Interviewer: How does an antibody grip a surface where oily side chains lie among charged groups and exposed backbone? That is the problem posed by this zinc ribbon domain-containing protein from Desulfobacterales.

The target sequence is: MEINFECKKCGSIFSSDVGIIKINEQTFRPDFEKPIICPECGIRTIDEVFLTELGQSQMTEATMDI

The starting antibody Fv is: VH: QVKLVESGGGVVQPGRSLRLSCEASGFTFSSYNMHWVRQAPGKGLEWVAVIRYDRGEKYYADSVKGRFTISRDNSKNTVFMQMDSLRAEDTAVYYCHRGRPLGRERLDYWGQGTLVTVSS VL: DIQMTQSPSTLSASVGDRVTITCRASQFPYIWLAWYQQKPGKAPKLLIYKVIMLYSGVPSRFSGSGSETHFTLTISSLQPDDVATYYCQESTSTSLTFGQGTKVEIK

The two are predicted to dock like this:
């Protein structure tokens, strides 16, 4: 699953294949199968990126199972 | 069809206690988190408490911690809230609400509420 | 502690106008943001969940958007039936938080 992000460190807007997205039932946080990779900064955590409006829509689509 | 009926509201003096009930039907009650949400007259919505479906874990808003206790009886499809040490600021319509269990909380069905008035 | 701030507090518009209500979260809620409509004397109704998902039976003139900490409810063409107070809401694994509400009126 490709998700669109903005890197908090460098400001790059990029898409990253995060694989399968699962919701941690204890924390409500998304867990990604594959790391988020900023083209400038390398591996980022979900807290080190912004989710763009496109990325928000992609995240919603990837978690459609309720 | 989903139905939630709150009861147990009334007029009480500060410092007194009241017990709210919410009877549920039309869904598998034991599979849902249950919430209480309140609304003071002319004010916005305020979340109060949740009891989770899976282990009965309970969480409270800071404004009611130590005074209110949420509970459930799955055999009667009923959620309760014991309200102790009531204060004037607890005056509100109290709604019960079901929530989805997998961290996808959305409050899709609401009852009509029950009015609690705390005054001298 | 998570806080939700809505703006404006009150909005007056004409029938047919595009109406925009914004909600700012103090922390990123991921996908756990919803919008509710409440008419006087009635319980709230769910409009939008997961930021953008239209709840069943809600008219298509309602839409949700936003990301991170800024979120928007839009009514593309305001109707008399849309006179109500609107609340945003976010959830965590242990709590819910509502915005203070936006009252929408017809001029």
């Amino acid at each position: 699953m490709e998700i669109n992000f903005e890197c908090k460190k460098c400001g790059s807007i990029f898409s990253s294949d995060v694989g399968i997205i699962k919701i941690n039932e204890q924390t409500f946080r998304p867990d990604f199968e594959k790391p988020i990779i900023c083209p400038e900064c390398g591996i980022r955590t979900i807290d080190e990126v912004f989710l763009t409006e496109l990325g928000q829509s992609q995240m919603t689509e990837a978690t459609m199972d309720i | 069809q989903v139905k939630l009926v709150e009861s147990g509201g009334g007029v009480v003096q500060p410092g007194r206690s009241l017990r709210l009930s919410c009877e549920a039907s039309g869904f598998t009650f034991s599979s849902y988190n249950m919430h209480w949400v309140r609304q003071a007259p002319g004010k916005g919505l305020e979340w109060v408490a949740v009891i989770r479906y899976d282990r009965g874990e309970k969480y409270y808003a800071d404004s009611v911690k130590g005074r209110f206790t949420i509970s459930r009886d799955n055999s009667k499809n009923t959620v309760f809230m014991q309200m102790d040490s009531l204060r004037a600021e607890d005056t509100a319509v109290y709604y019960c609400h079901r929530g989805r269990p997998l961290g996808r909380e959305r409050l899709d069905y609401w009852g009509q509420g029950t009015l609690v008035t705390v005054s001298s | 502690d998570i806080q939700m701030t809505q703006s404006p507090s009150t909005l007056s518009a004409s029938v047919g106008d595009r109406v925009t209500i914004t909600c700012r979260a103090s922390q990123f809620p991921y996908i756990w943001l919803a919008w509710y409509q409440q008419k006087p004397g009635k319980a709230p109704k769910l409009l939008i969940y997961k930021v953008i998902m239209l709840y069943s039976g809600v008219p298509s003139r309602f839409s949700g958007s936003g990301s991170e900490t800024h979120f928007t409810l839009t009514i593309s063409s305001l109707q008399p039936d849309d006179v109500a107070t609107y609340y945003c809401q976010e959830s965590t694994s242990t709590s819910l938080t509502f915005g203070q509400g936006t009252k929408v009126e017809i001029k």

Designer: Nothing here is measured; every structure and effect on binding is a model's prediction. Numbering runs sequentially along each chain. Antibody residues are marked heavy or light, and the rest are the target's.

Interviewer: With tyrosines in place of heavy Arg104 and light Val51, is the variant predicted to be a poorer binder than the start?

Designer: Probably poorer, by prediction, so the start remains the working design. Heavy Arg104 in CDR-H3 grazes Ile23 and Ile66, while light Val51 in CDR-L2 rests against Gln56. The variant has no reliable pose, and neither mutation can be singled out.

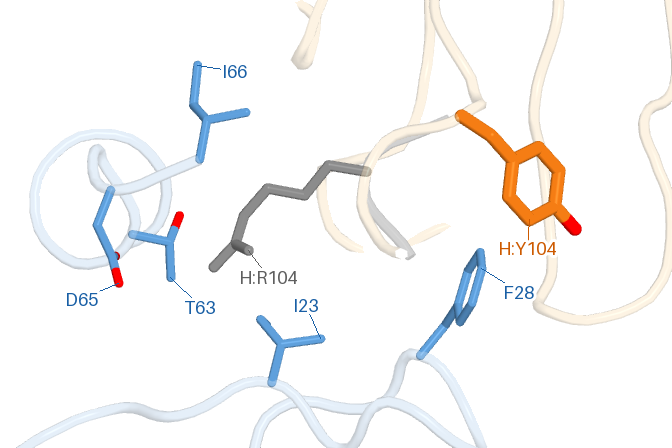
Tyrosine (orange) in place of heavy Arg104 (gray), overlaid on the earlier pose near target Ile23 and Ile66 (blue). In every panel, a dashed line is a polar contact in that particular model; a bond that most other predictions lack is treated as absent in the text.

Interviewer: Should I expect glutamate in place of light Tyr30 to boost binding?

Designer: No, expect a decline. This CDR-L1 tyrosine hydrogen-bonds to Arg29, lies against Arg29, Pro30 and Ile46, and bonds through its backbone to Gln56. Glutamate could in principle pair with arginine, but no dependable pose emerges, perhaps for want of the ring.

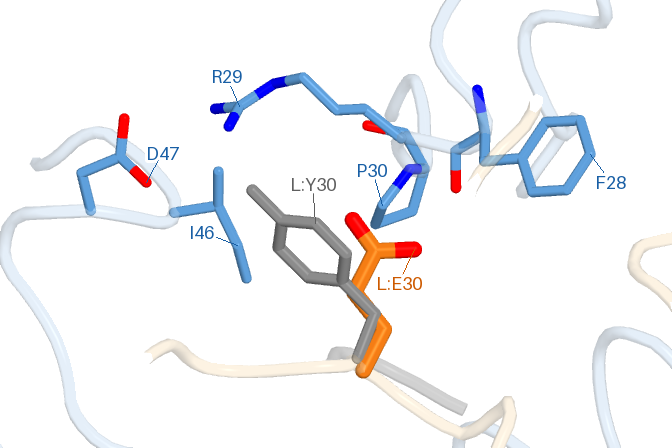
Glutamate in place of light Tyr30, overlaid near target Arg29, Pro30 and Ile46.

Interviewer: Is weaker binding expected with asparagine in place of heavy Leu102 and isoleucine in place of light Trp32?

Designer: Yes, weaker binding is predicted. Heavy Leu102 in CDR-H3 touches Glu25 and Ile66; light Trp32 in CDR-L1 covers Ile23 and Phe28 and hydrogen-bonds to Phe28's backbone. Both mutations remove nonpolar surface, and isoleucine's side chain cannot hydrogen-bond. Either might explain the uncertain pose.

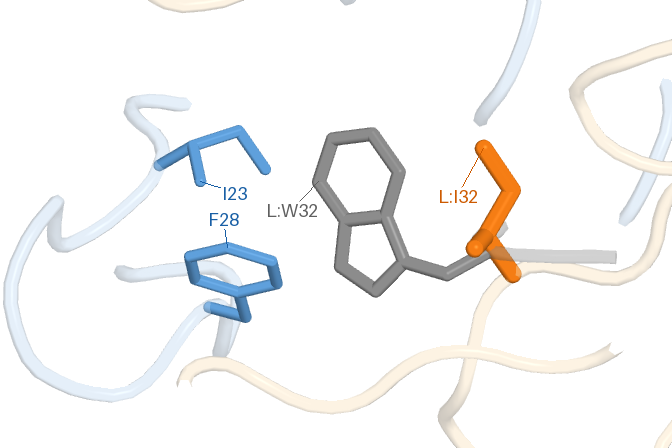
Isoleucine in place of light Trp32, overlaid near target Ile23 and Phe28.

Interviewer: Is proline in place of light Ser93 expected to make a poorer binder?

Designer: No, a better one is predicted, and it becomes the working design. In CDR-L3, serine hydrogen-bonds to Gln26's backbone and touches Thr27 and Phe28. Proline gives up that bond but nestles against all three, and its ring may steady the loop.

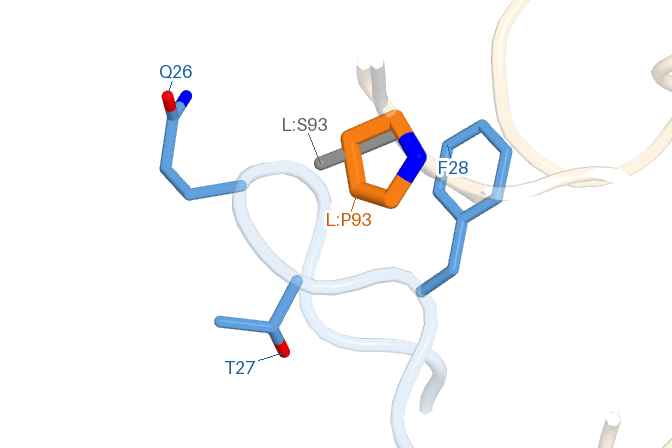
Proline in place of light Ser93, beside target Gln26, Thr27 and Phe28.

Interviewer: Should I expect valine in place of heavy Pro101, with leucine in place of light Ile52, to boost binding?

Designer: Yes, a boost is predicted, and both carry forward. Heavy position 101 in CDR-H3 has no lasting target contact either way. In CDR-L2, leucine meets Ser57 and Thr60 as isoleucine does, while light Lys50 gains a hydrogen bond to Thr60's backbone. This step alone cannot divide the credit.

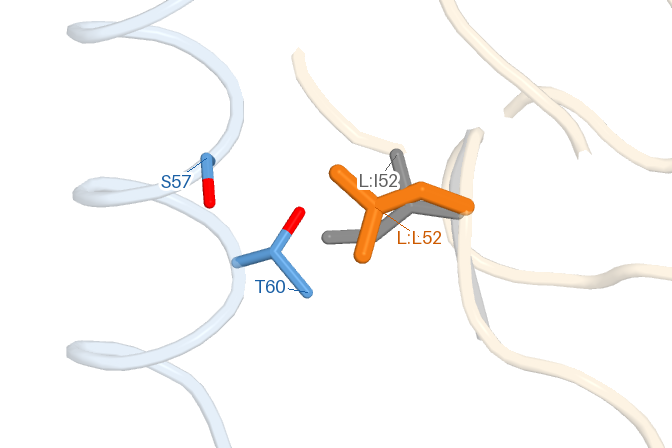
Leucine in place of light Ile52, beside target Ser57 and Thr60.

Interviewer: Would weaker binding be expected with isoleucine in place of heavy Leu102 and histidine in place of light Val51?

Designer: Yes, that is the prediction. Isoleucine still touches Glu25, and histidine adds hydrogen bonds to Gln56 and Thr60. Light Ile31 and light Glu68 gain contacts too. However, light Tyr30 loses Ile46, light Trp32 loses Ile66, and light Lys50's backbone loses its bond to Thr60. New hydrogen bonds may not repay a disturbed fit.

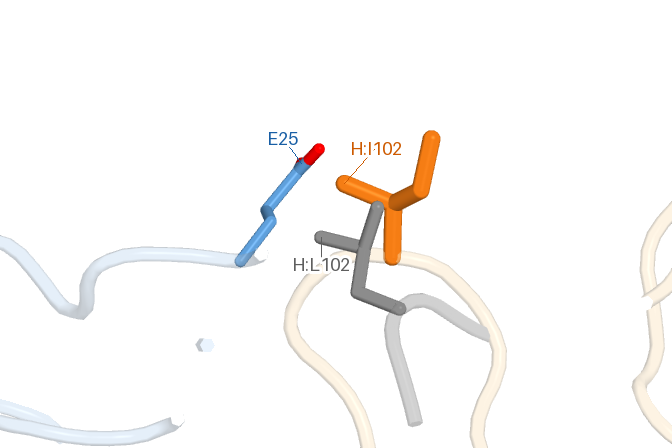
Isoleucine in place of heavy Leu102, beside target Glu25.

Interviewer: Is the variant with aspartate in place of light Tyr30 modelled as a poorer binder?

Designer: Yes, far poorer in the prediction, with no trustworthy pose. Aspartate is short and charged, and presumably cannot span Arg29, Pro30 and Ile46 as the ring does.

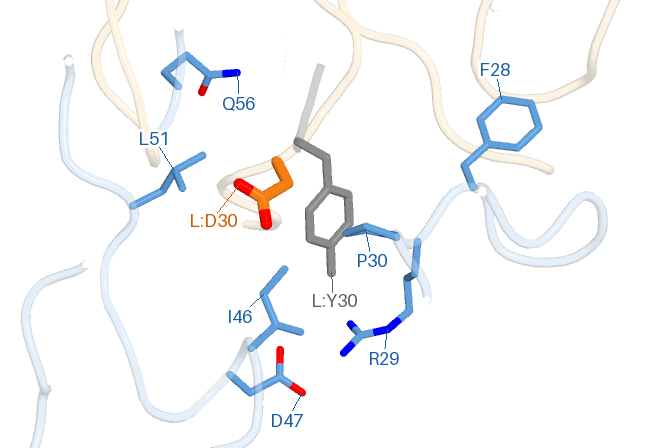
Aspartate in place of light Tyr30, overlaid near target Arg29, Pro30 and Ile46.

Interviewer: Should I expect a boost from arginine in place of light Tyr30 and valine in place of light Pro93?

Designer: No, expect a steep decline. The variant gives up both the tyrosine against Arg29 and the proline against Gln26 through Phe28. It cannot be placed reliably, and the two effects are entangled.

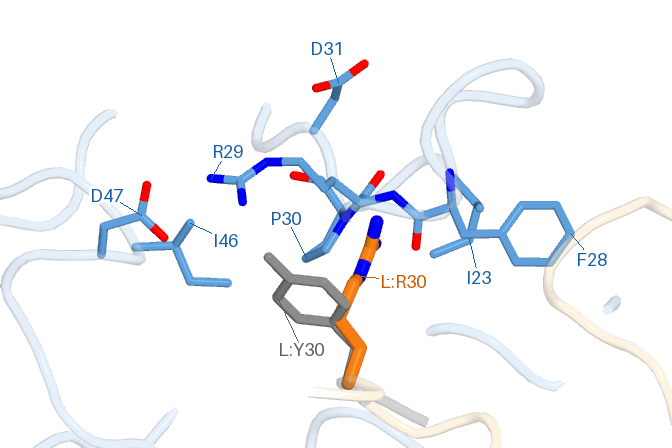
Arginine in place of light Tyr30, overlaid near target Arg29, Asp31 and Asp47.

Interviewer: Would aspartate in place of heavy Gly103 and proline in place of light Tyr30 be expected to weaken binding?

Designer: Yes, much weaker binding is predicted, with no settled pose. Heavy Gly103 in CDR-H3 makes no consistent contact, though its flexibility could matter. Proline removes the aromatic ring and the backbone NH, possibly upsetting the bond to Gln56 as well.

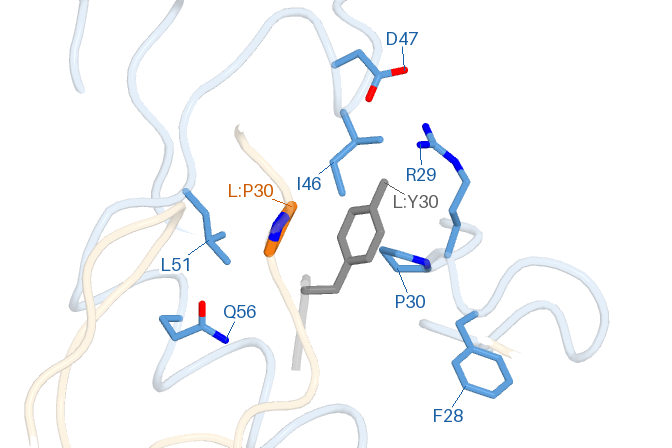
Proline in place of light Tyr30, overlaid near target Arg29, Ile46 and Gln56.

Interviewer: Is valine in place of light Met53 predicted to give a poorer binder?

Designer: No, it is computed to bind better, and joins the working design. This CDR-L2 position shifts its contact from Thr60 to Met64, although light Trp32 loses Ile66 and light Lys50 loses its bond to Thr60's backbone. Compact, nonpolar valine plausibly suits the greasy Met64.

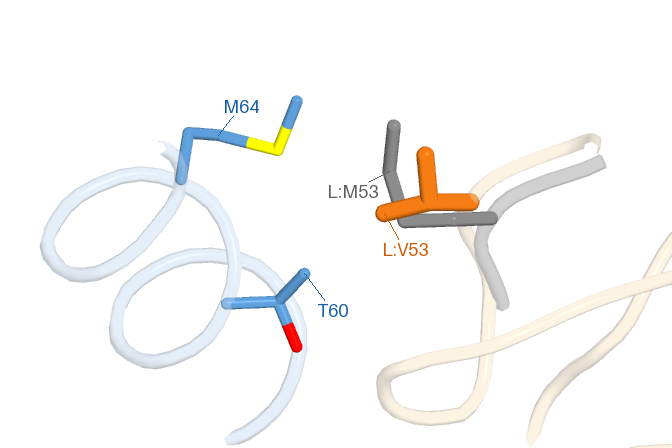
Valine in place of light Met53, beside target Thr60 and Met64.

Interviewer: Should I expect arginine in place of light Tyr30, on its own, to boost binding?

Designer: No, expect a large decline, and no credible pose. Repulsion from Arg29 is conceivable, but acidic residues also lose here, so the likelier common cause is missing aromatic packing.

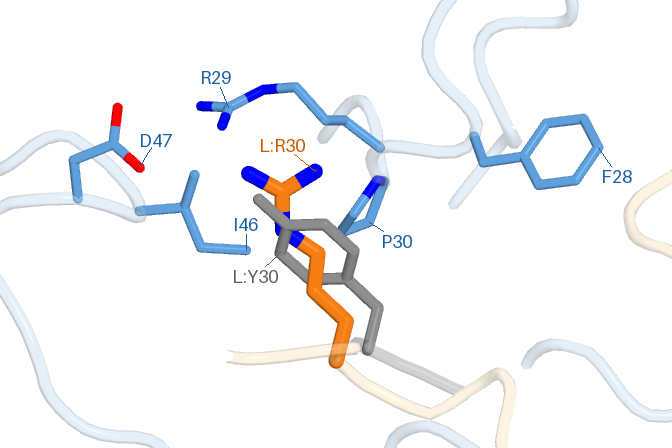
Arginine in place of light Tyr30, overlaid near target Arg29, Pro30 and Ile46.

Interviewer: Is weaker binding expected with isoleucine back in place of light Leu52?

Designer: Yes, weaker binding is predicted, which isolates a benefit from leucine. Both isomers touch Ser57 and Thr60, so the contacts do not explain the preference.

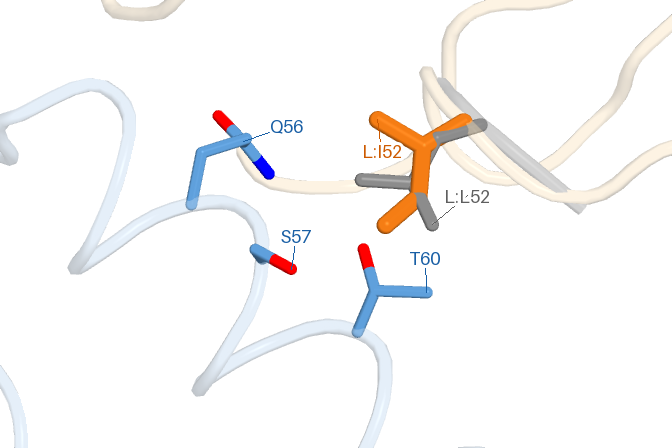
Isoleucine in place of light Leu52, beside target Gln56, Ser57 and Thr60.

Interviewer: With phenylalanine in place of heavy Tyr32 and isoleucine in place of light Val53, is a poorer binder expected?

Designer: Yes, it is predicted to be poorer. Neither ring at heavy position 32, in CDR-H1, steadily touches the target. Isoleucine meets Thr60 instead of Met64, as the original methionine does. That suggests Met64 is the better partner, though the heavy mutation may contribute.

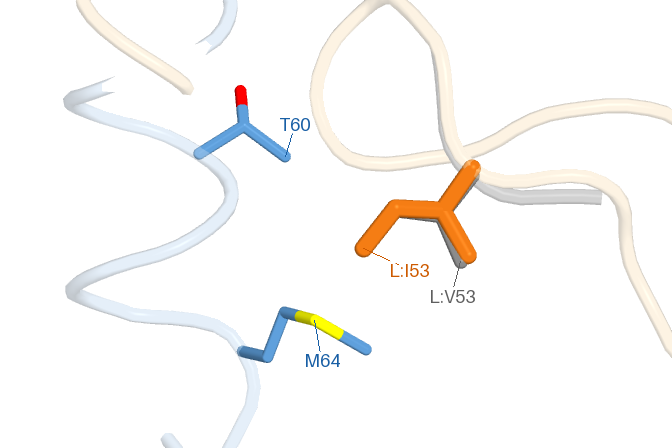
Isoleucine in place of light Val53, beside target Thr60 and Met64.

Interviewer: Should I expect leucine in place of light Val51 to boost binding?

Designer: No, expect a sharp decline. Valine sits against Gln56, whereas leucine leaves the pose unresolved. Tyrosine and histidine are also larger and appear in losing pairs, so space here seems tight.

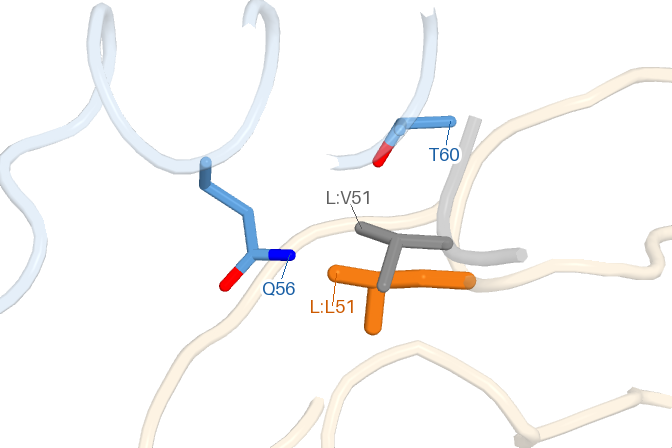
Leucine in place of light Val51, overlaid near target Gln56 and Thr60.

Interviewer: Would the variant with tyrosine in place of light Phe28 be expected to bind less well?

Designer: Yes, far weaker binding is predicted, without a reliable pose. This CDR-L1 phenylalanine leans on the target's Leu51. Tyrosine adds only a hydroxyl, which may crowd that nonpolar contact or be costly to bury.

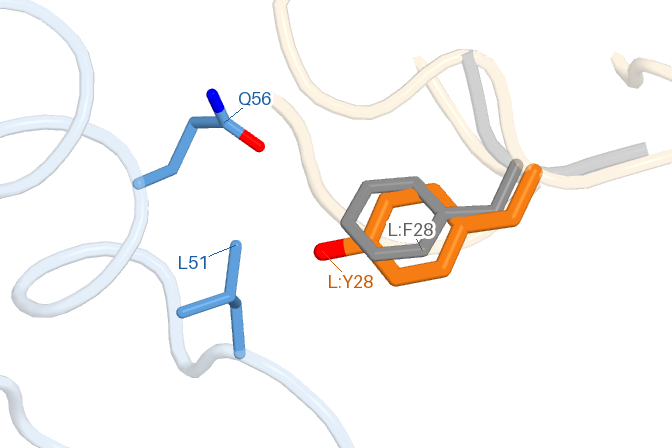
Tyrosine in place of light Phe28, overlaid near target Leu51 and Gln56.

Interviewer: Are alanine in place of heavy Arg104 and lysine in place of light Pro93 expected to make a poorer binder?

Designer: Yes, a far poorer one is predicted. Alanine loses arginine's faint touch on Asp65 and Ile66. Lysine keeps Phe28 but drops Gln26 and Thr27, while heavy Leu102 leaves Glu25 and light Tyr30 leaves Ile46. A long, flexible charge may fit badly here, but this step does not isolate it.

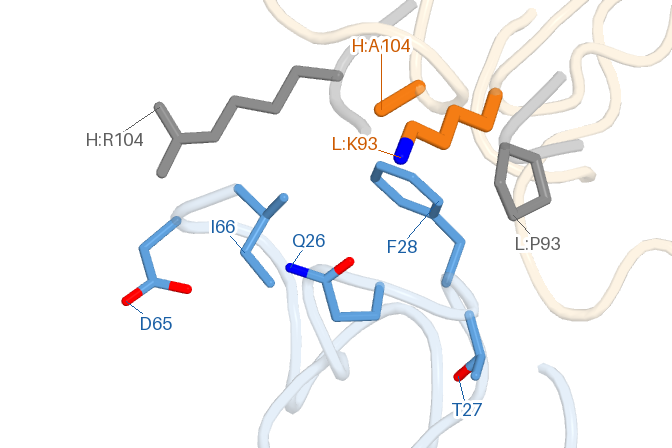
Lysine in place of light Pro93 and alanine in place of heavy Arg104, with target Gln26, Thr27, Phe28, Asp65 and Ile66.

Interviewer: Should I expect a boost from leucine in place of heavy Arg104 and tyrosine in place of light Leu52?

Designer: No, expect a large decline, with the pose uncertain. Tyrosine may be too bulky against Ser57 and Thr60, or removing arginine's charge near Asp65 may matter.

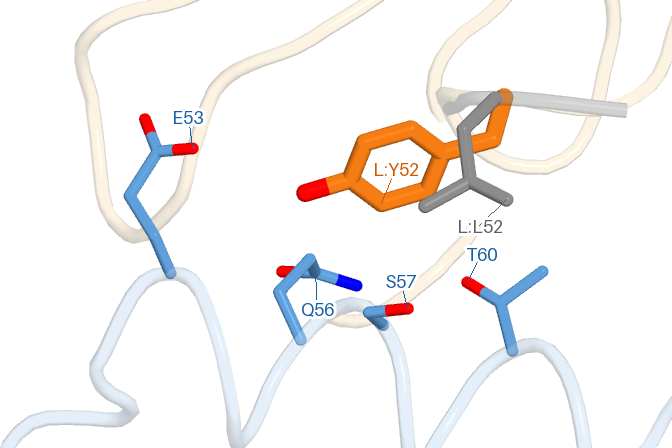
Tyrosine in place of light Leu52, overlaid near target Ser57 and Thr60.

Interviewer: Which design comes out best?

Designer: The one carrying heavy Val101, light Leu52, light Val53 and light Pro93. It is predicted to bind far better than the start, with moderate confidence in its interface.

Its sequence is: VH: QVKLVESGGGVVQPGRSLRLSCEASGFTFSSYNMHWVRQAPGKGLEWVAVIRYDRGEKYYADSVKGRFTISRDNSKNTVFMQMDSLRAEDTAVYYCHRGRVLGRERLDYWGQGTLVTVSS VL: DIQMTQSPSTLSASVGDRVTITCRASQFPYIWLAWYQQKPGKAPKLLIYKVLVLYSGVPSRFSGSGSETHFTLTISSLQPDDVATYYCQESTPTSLTFGQGTKVEIK

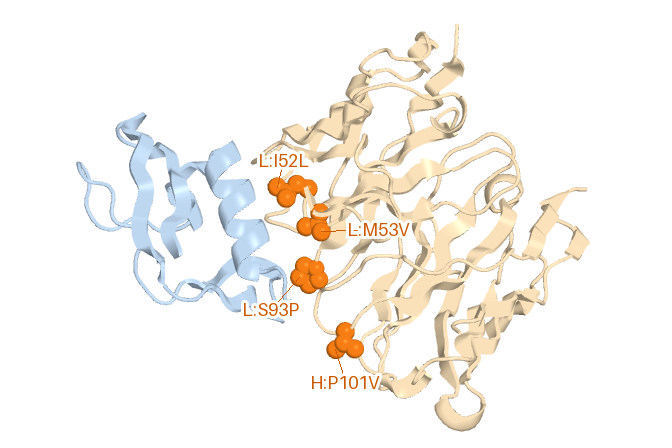
The final complex, with the target pale blue, the binder pale orange and side chains that differ from the start as orange spheres.

Interviewer: What does this target want from a binder?

Designer: The predictions favor an interface carried by the light chain, with three aromatics: light Phe28 on Leu51, light Tyr30 across Arg29, Pro30 and Ile46, and light Trp32 on Ile23 and Phe28, though the tryptophan is never changed alone. Exposed target backbone takes hydrogen bonds from light Lys50 at Thr63, Met64 and Ile66, and from framework residues light Ser67 and light Glu68 at Leu51.

Around these, they favor closely sized nonpolar side chains: light Val51 against Gln56, light Leu52 against Ser57 and Thr60, light Val53 against Met64, and light Pro93 against Gln26 through Phe28. They argue against either charge at light position 30, a hydroxyl on light Phe28, extra bulk at light positions 51 to 53, and trading established packing for additional hydrogen bonds.